Student: The target is 3-deoxy-manno-octulosonate cytidylyltransferase, with this sequence: MSFTVIIPARFASSRLPGKPLADIKGKPMIQHVFEKALQSGASRVIIATDNENVADVAKSFGAEVCMTSVNHNSGTERLAEVVEKLAIPDNEIIVNIQGDEPLIPPVIVRQVADNLAKFNVNMASLAVKIHDAEELFNPNAVKVLTDKDGYVLYFSRSVIPYDRDQFMNLQDVQKVQLSDAYLRHIGIYAYRAGFIKQYVQWAPTQLENLEKLEQLRVLYNGERIHVELAKEVPAVGVDTAEDLEKVRAILAAN

The minibinder starts as: RRPPLVFNFDLDDGGELDISIYYVDDKEEGVHKIVFVFNDLTKDGETTISVLRLKFPMREEELNQ

Computed backbone of the complex, before any changes:
């Protein structure tokens, strides 16, 4: 089965300006993501950026680049521009890997592409189990609930599901005992290219704007998202300078 | 492809500066582009990223290829 990876990479970041070009062991962060995408077996890998400097650096390491508008409200809208500009066929499987995931395992990139082909959905993603109360209560860790067959019920930055017996009178989050119900969403998606174009026809919703979660537009419009436990647990992505140092430390130990 | 040149400097205050230099040709514009990326790491782990771009004319021989 053939799939195309698109890696959105914006220069502007609220917490780490210039993030795609942050150095990690002599390579920019976006190059690490590009190499993981190639290792997944993608037939094509495209870096989508709004910044000429990111584009030039990406071209220097051999990546195909698509320049995109600075004015997108979501990463999915940026993907729609790529699909249109490059005339990608509607049935093409697109895997979206965030440009801030330099340690993404190639096997889970292939997993999400395979799952889009396998399940009767227009969109697929992955999750991991949460084993740590600090992570559970961290609003930067996105929680996901699924039904018994892996179809998403909801995503939230809030703790879901609410454990009424433990949380009603909670004094110390470190005393929470975690069941298997708690899943963290991994920001990797597969879609059909035609579905990405459908996404941009839907109006933005209050739900997605409150949570700052673009995938909620999909659920709001009655479409399903499939989520499976990742075959390999990825290391943290990079949102802050602290996260960057953690990734640098991981690669230095190897 | 030409690997980037990378320079690392240990700063007197305990920080580090990495300078990465990338080279890209643009035949349509007729220029060589050199992109400098500065990764300034403080001793406390804060990172600032700055970019400088320079363009130089390609020679006529290069444009005819």
């Amino acid at each position: 089965m053939s799939f195309t990876v698109i890696i959105p990479a914006r220069f502007a970041s609220s917490r780490l300006p210039g993030k795609p070009l942050a150095d990690i062991k002599g390579k920019p962060m976006i190059q690490h993501v590009f190499e993981k995408a190639l290792q997944s077996g993608a037939s094509r890998v495209i870096i989508a950026t709004d910044n000429e400097n990111v584009a030039d650096v990406a071209k220097s390491f051999g990546a195909e680049v698509c320049m995109t508008s600075v004015n997108h409200n979501s990463g999915t809208e940026r993907l729609a521009e790529v699909v249109e500009k490059l005339a990608i066929p509607d049935n093409e499987i697109i895997v979206n890997i965030q440009g801030d995931e330099p340690l993404i395992p190639p096997v889970i990139v292939r997993q999400v592409a395979d799952n889009l082909a396998k399940f009767n959905v227009n969109m697929a993603s992955l999750a991991v189990k949460i084993h740590d109360a600090e992570e559970l209560f961290n609003p930067n860790a996105v929680k996901v609930l699924t039904d018994k067959d892996g179809y998403v019920l909801y995503f939230s930055r809030s703790v879901i599901p609410y454990d009424r017996d433990q949380f009603m009178n909670l004094q110390d989050v470190q005393k929470v005992q975690l069941s298997d119900a708690y899943l963290r969403h991994i920001g990797i998606y597969a879609y059909r290219a035609g579905f990405i174009k459908q996404y941009v026809q839907w109006a933005p919703t209050q739900l997605e704007n409150l949570e700052k979660l673009e995938q909620l537009r999909v659920l709001y419009n009655g479409e399903r998202i499939h989520v499976e436990l990742a075959k390999e647990v990825p290391a943290v992505g990079v949102d802050t300078a602290e996260d960057l140092e953690k990734v640098r430390a991981i690669l230095a130990a190897n | 492809r030409r690997p980037p040149l990378v320079f690392n400097f240990d700063l007197d205050d305990g920080g580090e500066l990495d300078i990465s230099i990338y080279y890209v040709d643009d035949k349509e514009e007729g220029v060589h582009k050199i992109v400098f990326v500065f990764n300034d790491l403080t001793k406390d782990g804060e990172t600032t990223i700055s970019v400088l771009r320079l363009k130089f004319p390609m020679r006529e021989e290069e444009l005819n290829q």

Tutor: Every structure and every verdict on binding here is a computed prediction, not a measurement.

Student: The first round is R53Y, on the binder's fourth strand. How does it fare?

Tutor: It ranks lower, so the starting design remains the reference, the one to beat. Binder R53 rests against the target's E52 and N53, forms salt bridges with E52 and D56, and hydrogen-bonds to N53. The tyrosine variant has no reliably modelled pose, but a neutral ring cannot form those salt bridges, which probably explains the drop.

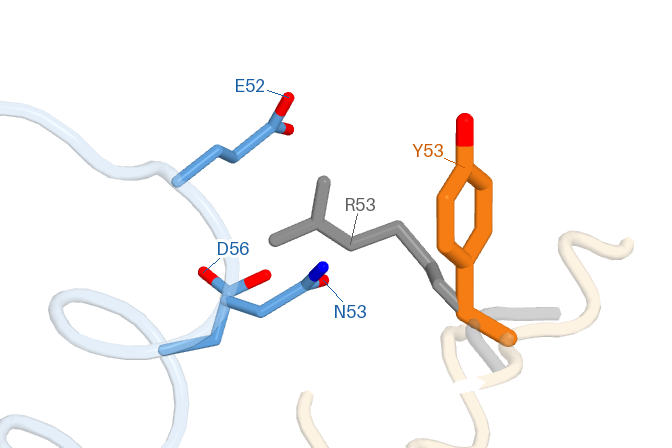
Binder change R53Y beside target E52, N53 and D56, with the old side chain gray, the new one orange and the target's residues blue. These views use one predicted model apiece and draw its polar contacts as dashes; a bond that most other predictions lack is treated as absent in the text.

Student: What about I49S, on the same strand?

Tutor: That ranks far lower and is dropped. Binder I49 lies against the target's G18 and A22, small residues that let a branched hydrocarbon come close. Where serine would sit is uncertain, but it is presumably too short and polar to cover that surface.

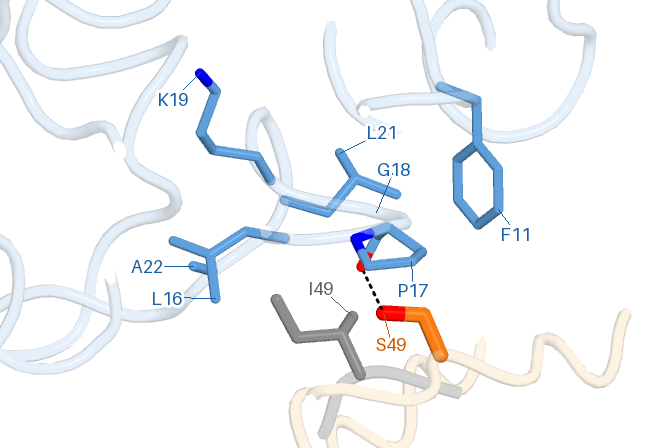
Binder change I49S, with target residues including G18, L21 and A22.

Student: And V37L, on the third strand?

Tutor: It is predicted to bind more weakly, so valine stays. Binder V37 makes a hydrophobic contact with the target's L21. Leucine is also hydrophobic, but it reaches farther and branches differently. It may crowd the site, though there is no trustworthy model of the complex to confirm that.

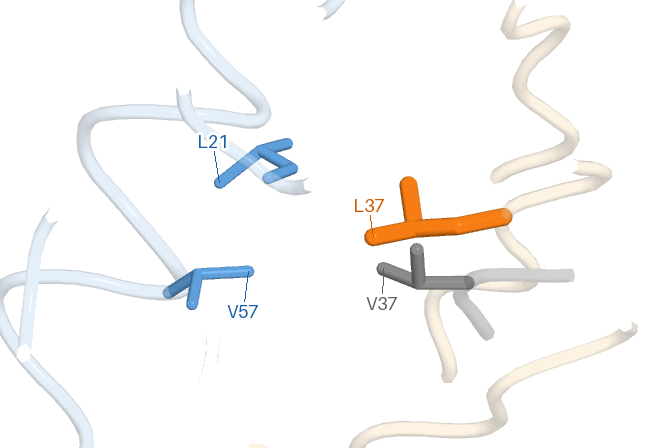
Binder change V37L, with target L21 and V57.

Student: What does N39V do, farther along that strand?

Tutor: The ranking is about the same, and the reference keeps asparagine. Binder N39 sits against the target's A22 and D23 and hydrogen-bonds to the backbone of D23. Valine cannot make that bond and only grazes those two residues and target R248. Meanwhile binder D18 gains a salt bridge with target R248, and binder I49 reaches target L16. These gains may offset the loss.

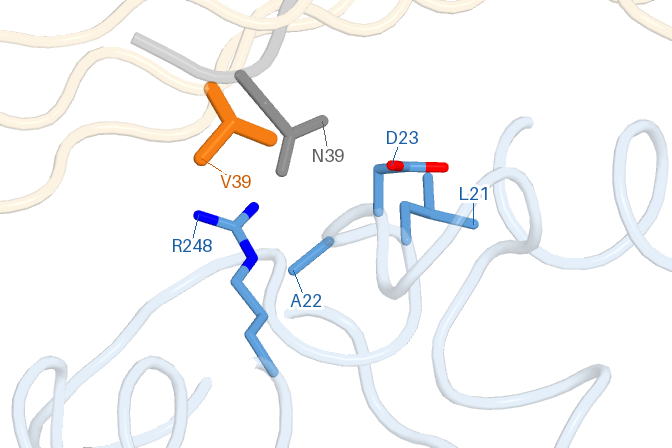
Binder change N39V, with target L21, A22, D23 and R248.

Student: How does Y22F, on the second strand, compare?

Tutor: It ranks higher and becomes the reference. Phenylalanine meets the same target residues as tyrosine, P28, V57 and S60, while binder R53 stops packing against target N53. Those contacts don't explain the gain. One possibility is that a ring without a hydroxyl better suits the nonpolar surface of proline and valine.

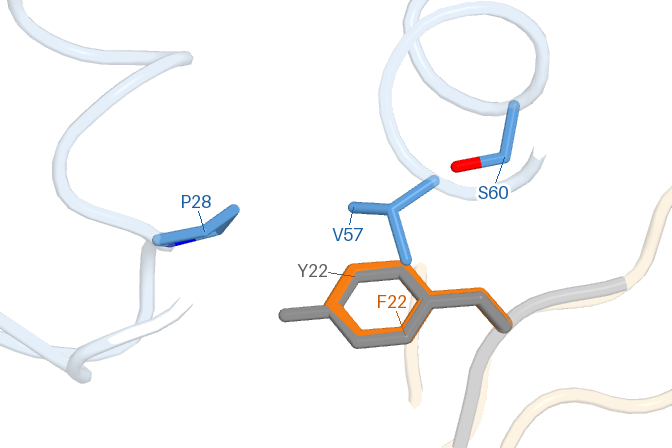
Binder change Y22F, with target P28, V57 and S60.

Student: What happens with F22L at that position?

Tutor: Predicted binding is weaker, so F22 is kept. Leucine still touches the target's V57 and S60 but misses P28. Binder V6, V24 and V35 also lose their contacts with target G26, D56 and V57, respectively, and binder K33 comes near the similarly charged target K59. Target L21 gains a backbone hydrogen bond from binder N39 and a contact from binder I49, apparently too little to make up for the ring.

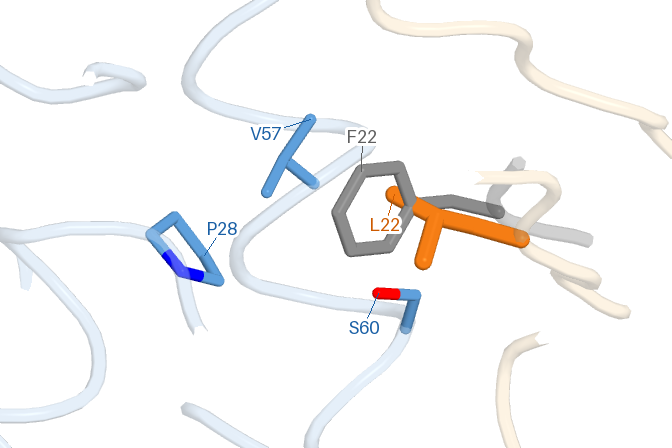
Binder change F22L, with target P28, V57 and S60.

Student: The next round is V35F, on the third strand. What is the result?

Tutor: The design ranks much lower, and the reference stands. Binder V35 meets the target's V57, one small hydrophobic side chain against another. The phenylalanine variant cannot be placed with confidence; a reasonable inference is that the ring needs more room than the site offers.

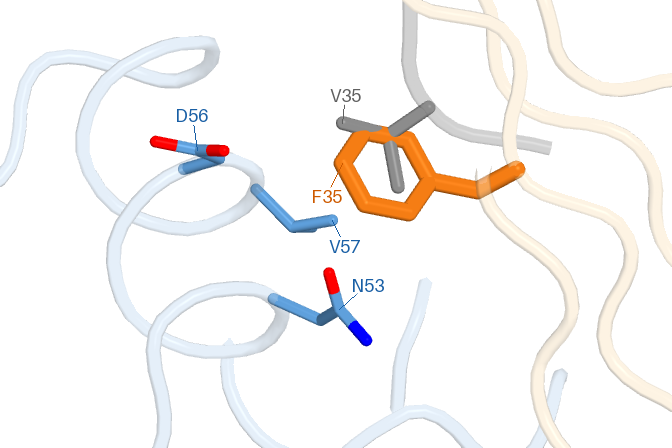
Binder change V35F, with target N53, D56 and V57.

Student: And the same substitution two residues along, V37F?

Tutor: It is predicted to bind far more weakly and is set aside. Valine's contact with target L21 gives way to a complex too uncertain to interpret. Leucine costs something here and phenylalanine costs a great deal, which suggests that hydrophobicity helps only when the side chain fits.

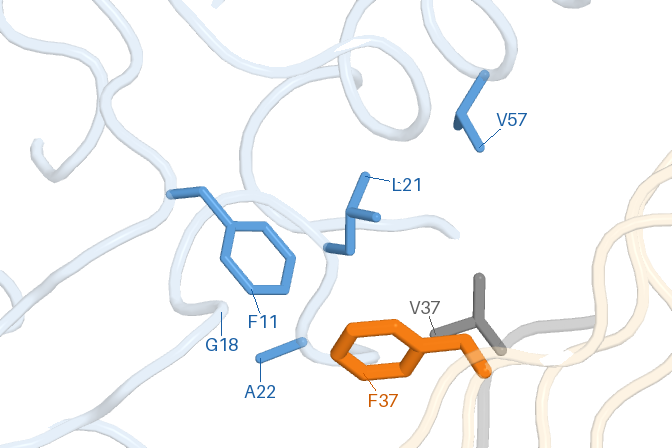
Binder change V37F, with target F11, G18, L21, A22 and V57.

Student: How about V51N, on the fourth strand?

Tutor: This one ranks lower, so V51 remains. Both side chains lie against the target's F11 and N53. Asparagine adds a hydrogen bond to target N53, but binder R53 loses its own bond to that residue. The design seems to trade one hydrogen bond for another while putting a polar amide beside an aromatic ring that valine suits better.

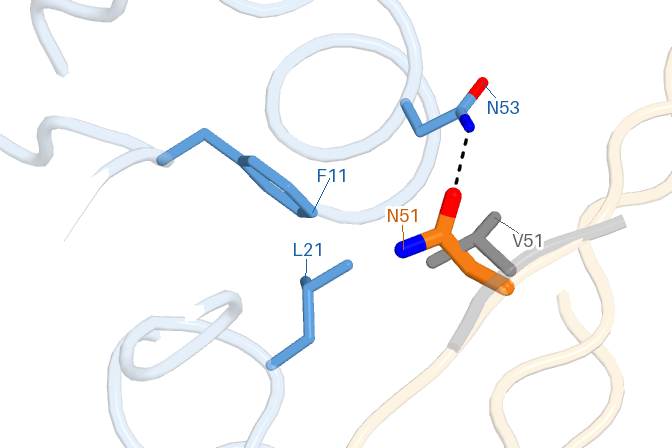
Binder change V51N, with target F11, L21 and N53.

Student: R53Y comes up again, now on the reference carrying F22. How does it do?

Tutor: It ranks far lower and is again discarded. In this reference, binder R53 has salt bridges with the target's E52 and D56 and a hydrogen bond to its N53. Tyrosine once more yields no dependable pose. Both rounds point toward a need for positive charge opposite this acidic patch.

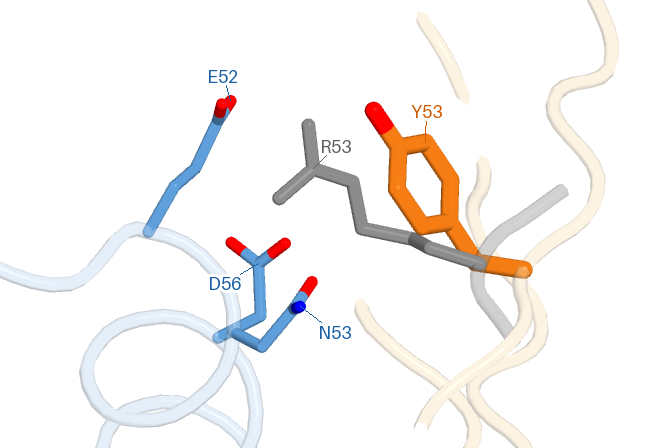
Binder change R53Y, with target E52, N53 and D56.

Student: What about Y23F, on the second strand?

Tutor: It is predicted to bind more tightly and is carried forward with F22. Either ring at binder position 23 only brushes the target's S60, and the neighbouring binder F22 loses its contact with that serine. Nothing in the contacts accounts for the improvement.

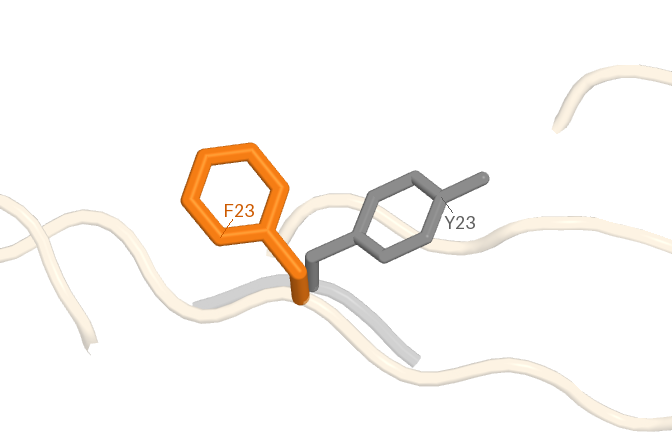
Binder change Y23F, with no target residue close enough to be drawn.

Student: Where does V6T, on the first strand, rank?

Tutor: About level with the reference, which keeps V6. Valine rests on the target's G26, whereas threonine, similar in shape but carrying a hydroxyl, hardly reaches it. Loosening this contact appears to matter little.

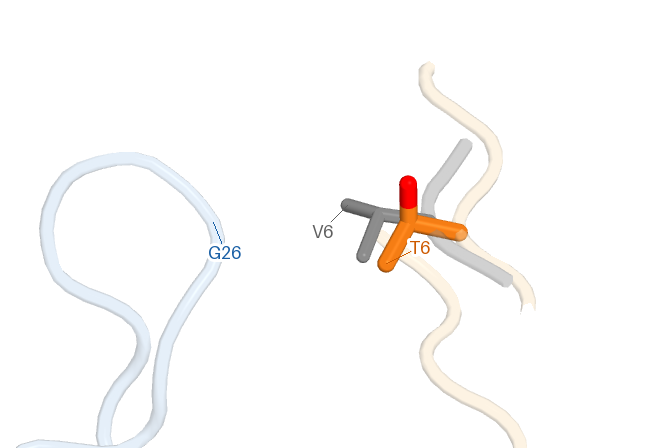
Binder change V6T, with target G26.

Student: Back on the fourth strand, what does R53K give?

Tutor: A design that ranks higher, and so a new reference. Arginine lies against the target's E52, forms salt bridges with E52 and D56, and hydrogen-bonds to N53. Lysine keeps the D56 bridge and the N53 bond but lets go of E52. Unlike tyrosine, it preserves the positive charge, which seems to be what this position needs. Why it beats arginine with fewer contacts is unclear.

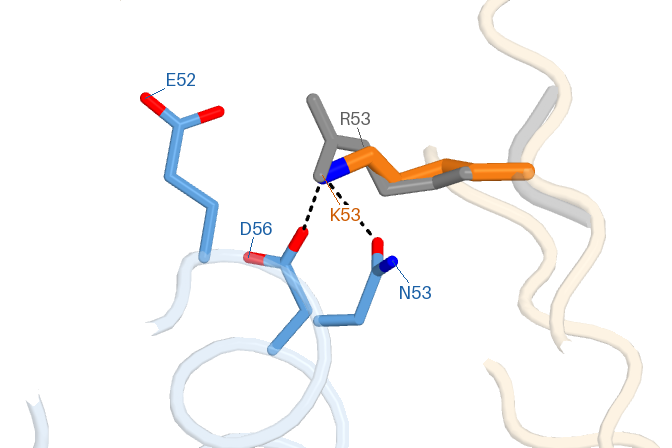
Binder change R53K, with target E52, N53 and D56.

Student: How does F22T turn out?

Tutor: Much weaker binding is predicted, and phenylalanine stays. Binder F22 covers the target's P28 and V57, while threonine merely skims V57 and S60. Binder V24 also loses target K59 and S60, and binder V35 loses target V57, although binder I49 gains target L16. As with leucine, removing the ring disturbs other contacts, so it may help seat this whole part of the sheet.

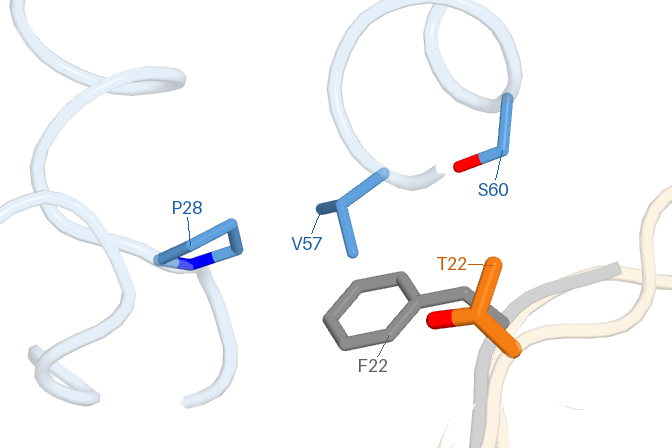
Binder change F22T, with target P28, V57 and S60.

Student: And V35Q, on the third strand?

Tutor: It ranks far lower, leaving the reference as it is. Glutamine puts a longer, polar side chain where valine meets the target's V57, and no reliable arrangement emerges. Phenylalanine and glutamine differ in chemistry, but both are larger than valine, so limited space is the simplest shared explanation.

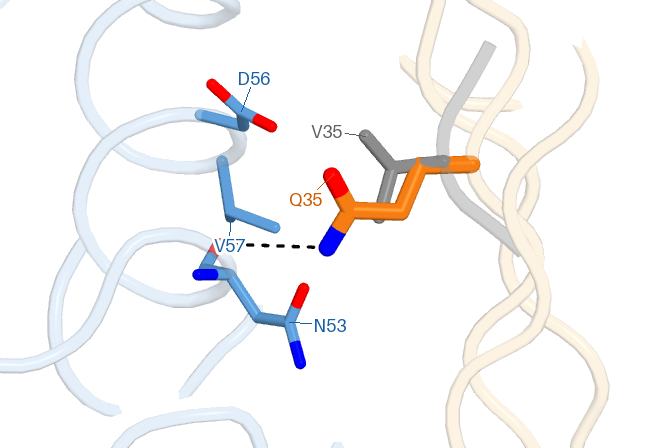
Binder change V35Q, with target N53, D56 and V57.

Student: What comes of D18T, on the second strand?

Tutor: Predicted binding is tighter, and T18 joins the reference. Binder D18 holds a negative charge near the target's D23, which is also negative. Neutral threonine settles against D23 instead. The likely benefit is that a repulsion is replaced by a close contact.

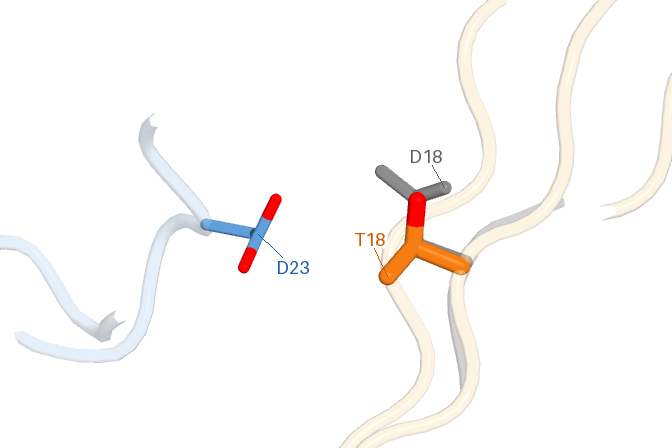
Binder change D18T, with target D23.

Student: How does I49K fare, on the fourth strand?

Tutor: It ranks much lower, so isoleucine is retained. In the reference, binder I49 touches the target's G18, L21 and A22. Lysine keeps the first two but loses A22. Binder V24, V35 and V37 also come away from target K59, V57 and L21, respectively, while binder R1 picks up target F61. Taken with the serine result, this suggests that the site disfavors polar side chains, whether short or long.

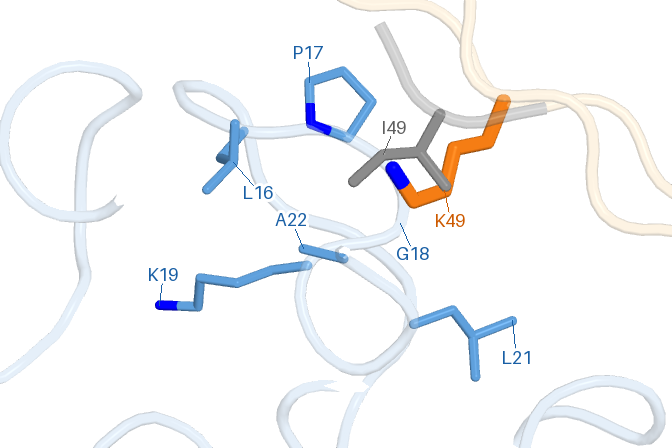
Binder change I49K, with target residues including G18, K19, L21 and A22.

Student: What about R59T, in a binder loop?

Tutor: The ranking is essentially unchanged, and the change is not kept. Neither arginine nor threonine makes lasting contact with the target from there, which is probably why the swap has so little effect.

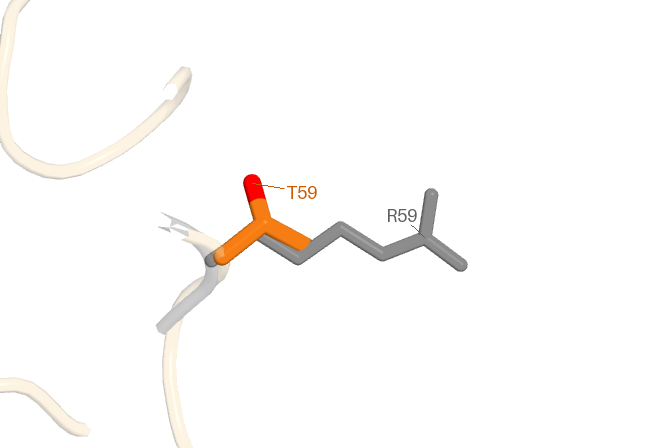
Binder change R59T, with no target residue near enough to be drawn.

Student: Which design ranks highest overall?

Tutor: The one carrying D18T+Y22F+Y23F+R53K. It ranks far higher than the start, and its interface is predicted with confidence. Its sequence is: RRPPLVFNFDLDDGGELTISIFFVDDKEEGVHKIVFVFNDLTKDGETTISVLKLKFPMREEELNQ

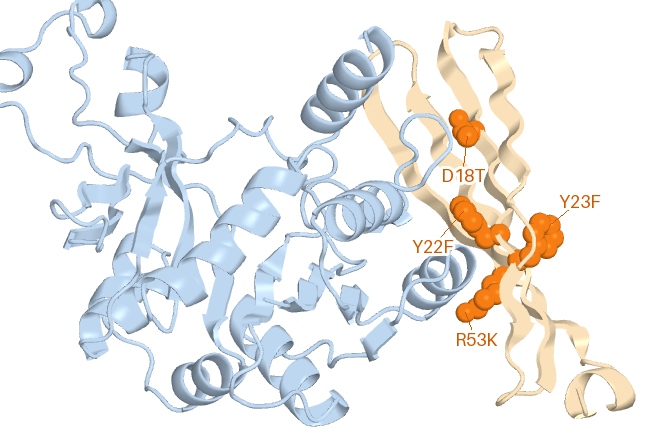
The whole final complex, with the target pale blue, the binder pale orange and the side chains that differ from the start as orange spheres.

Student: So what does this target want from a binder?

Tutor: The predictions favor a sheet with a closely fitted hydrophobic face. Binder position 22 does best with phenylalanine, lying on target P28 and V57. Binder positions 35 and 37 favor compact valines against target V57 and L21. Binder position 49 favors isoleucine over target G18, L21 and A22, and position 51 favors valine beside target F11 and N53.

Around that face, the predictions favor attention to the target's acidic residues: a positive side chain at binder position 53, preferably lysine, to meet target D56 and N53, and a neutral threonine at binder position 18 beside target D23. Phenylalanine is also preferred at binder position 23, for no evident reason, while positions 6, 39 and 59 each tolerate the one change tried.

In the binder, the predictions argue against larger side chains at 35 or 37, polar ones at 49 or 51, losing the ring at 22, losing the positive charge at 53, and placing a negative charge at 18.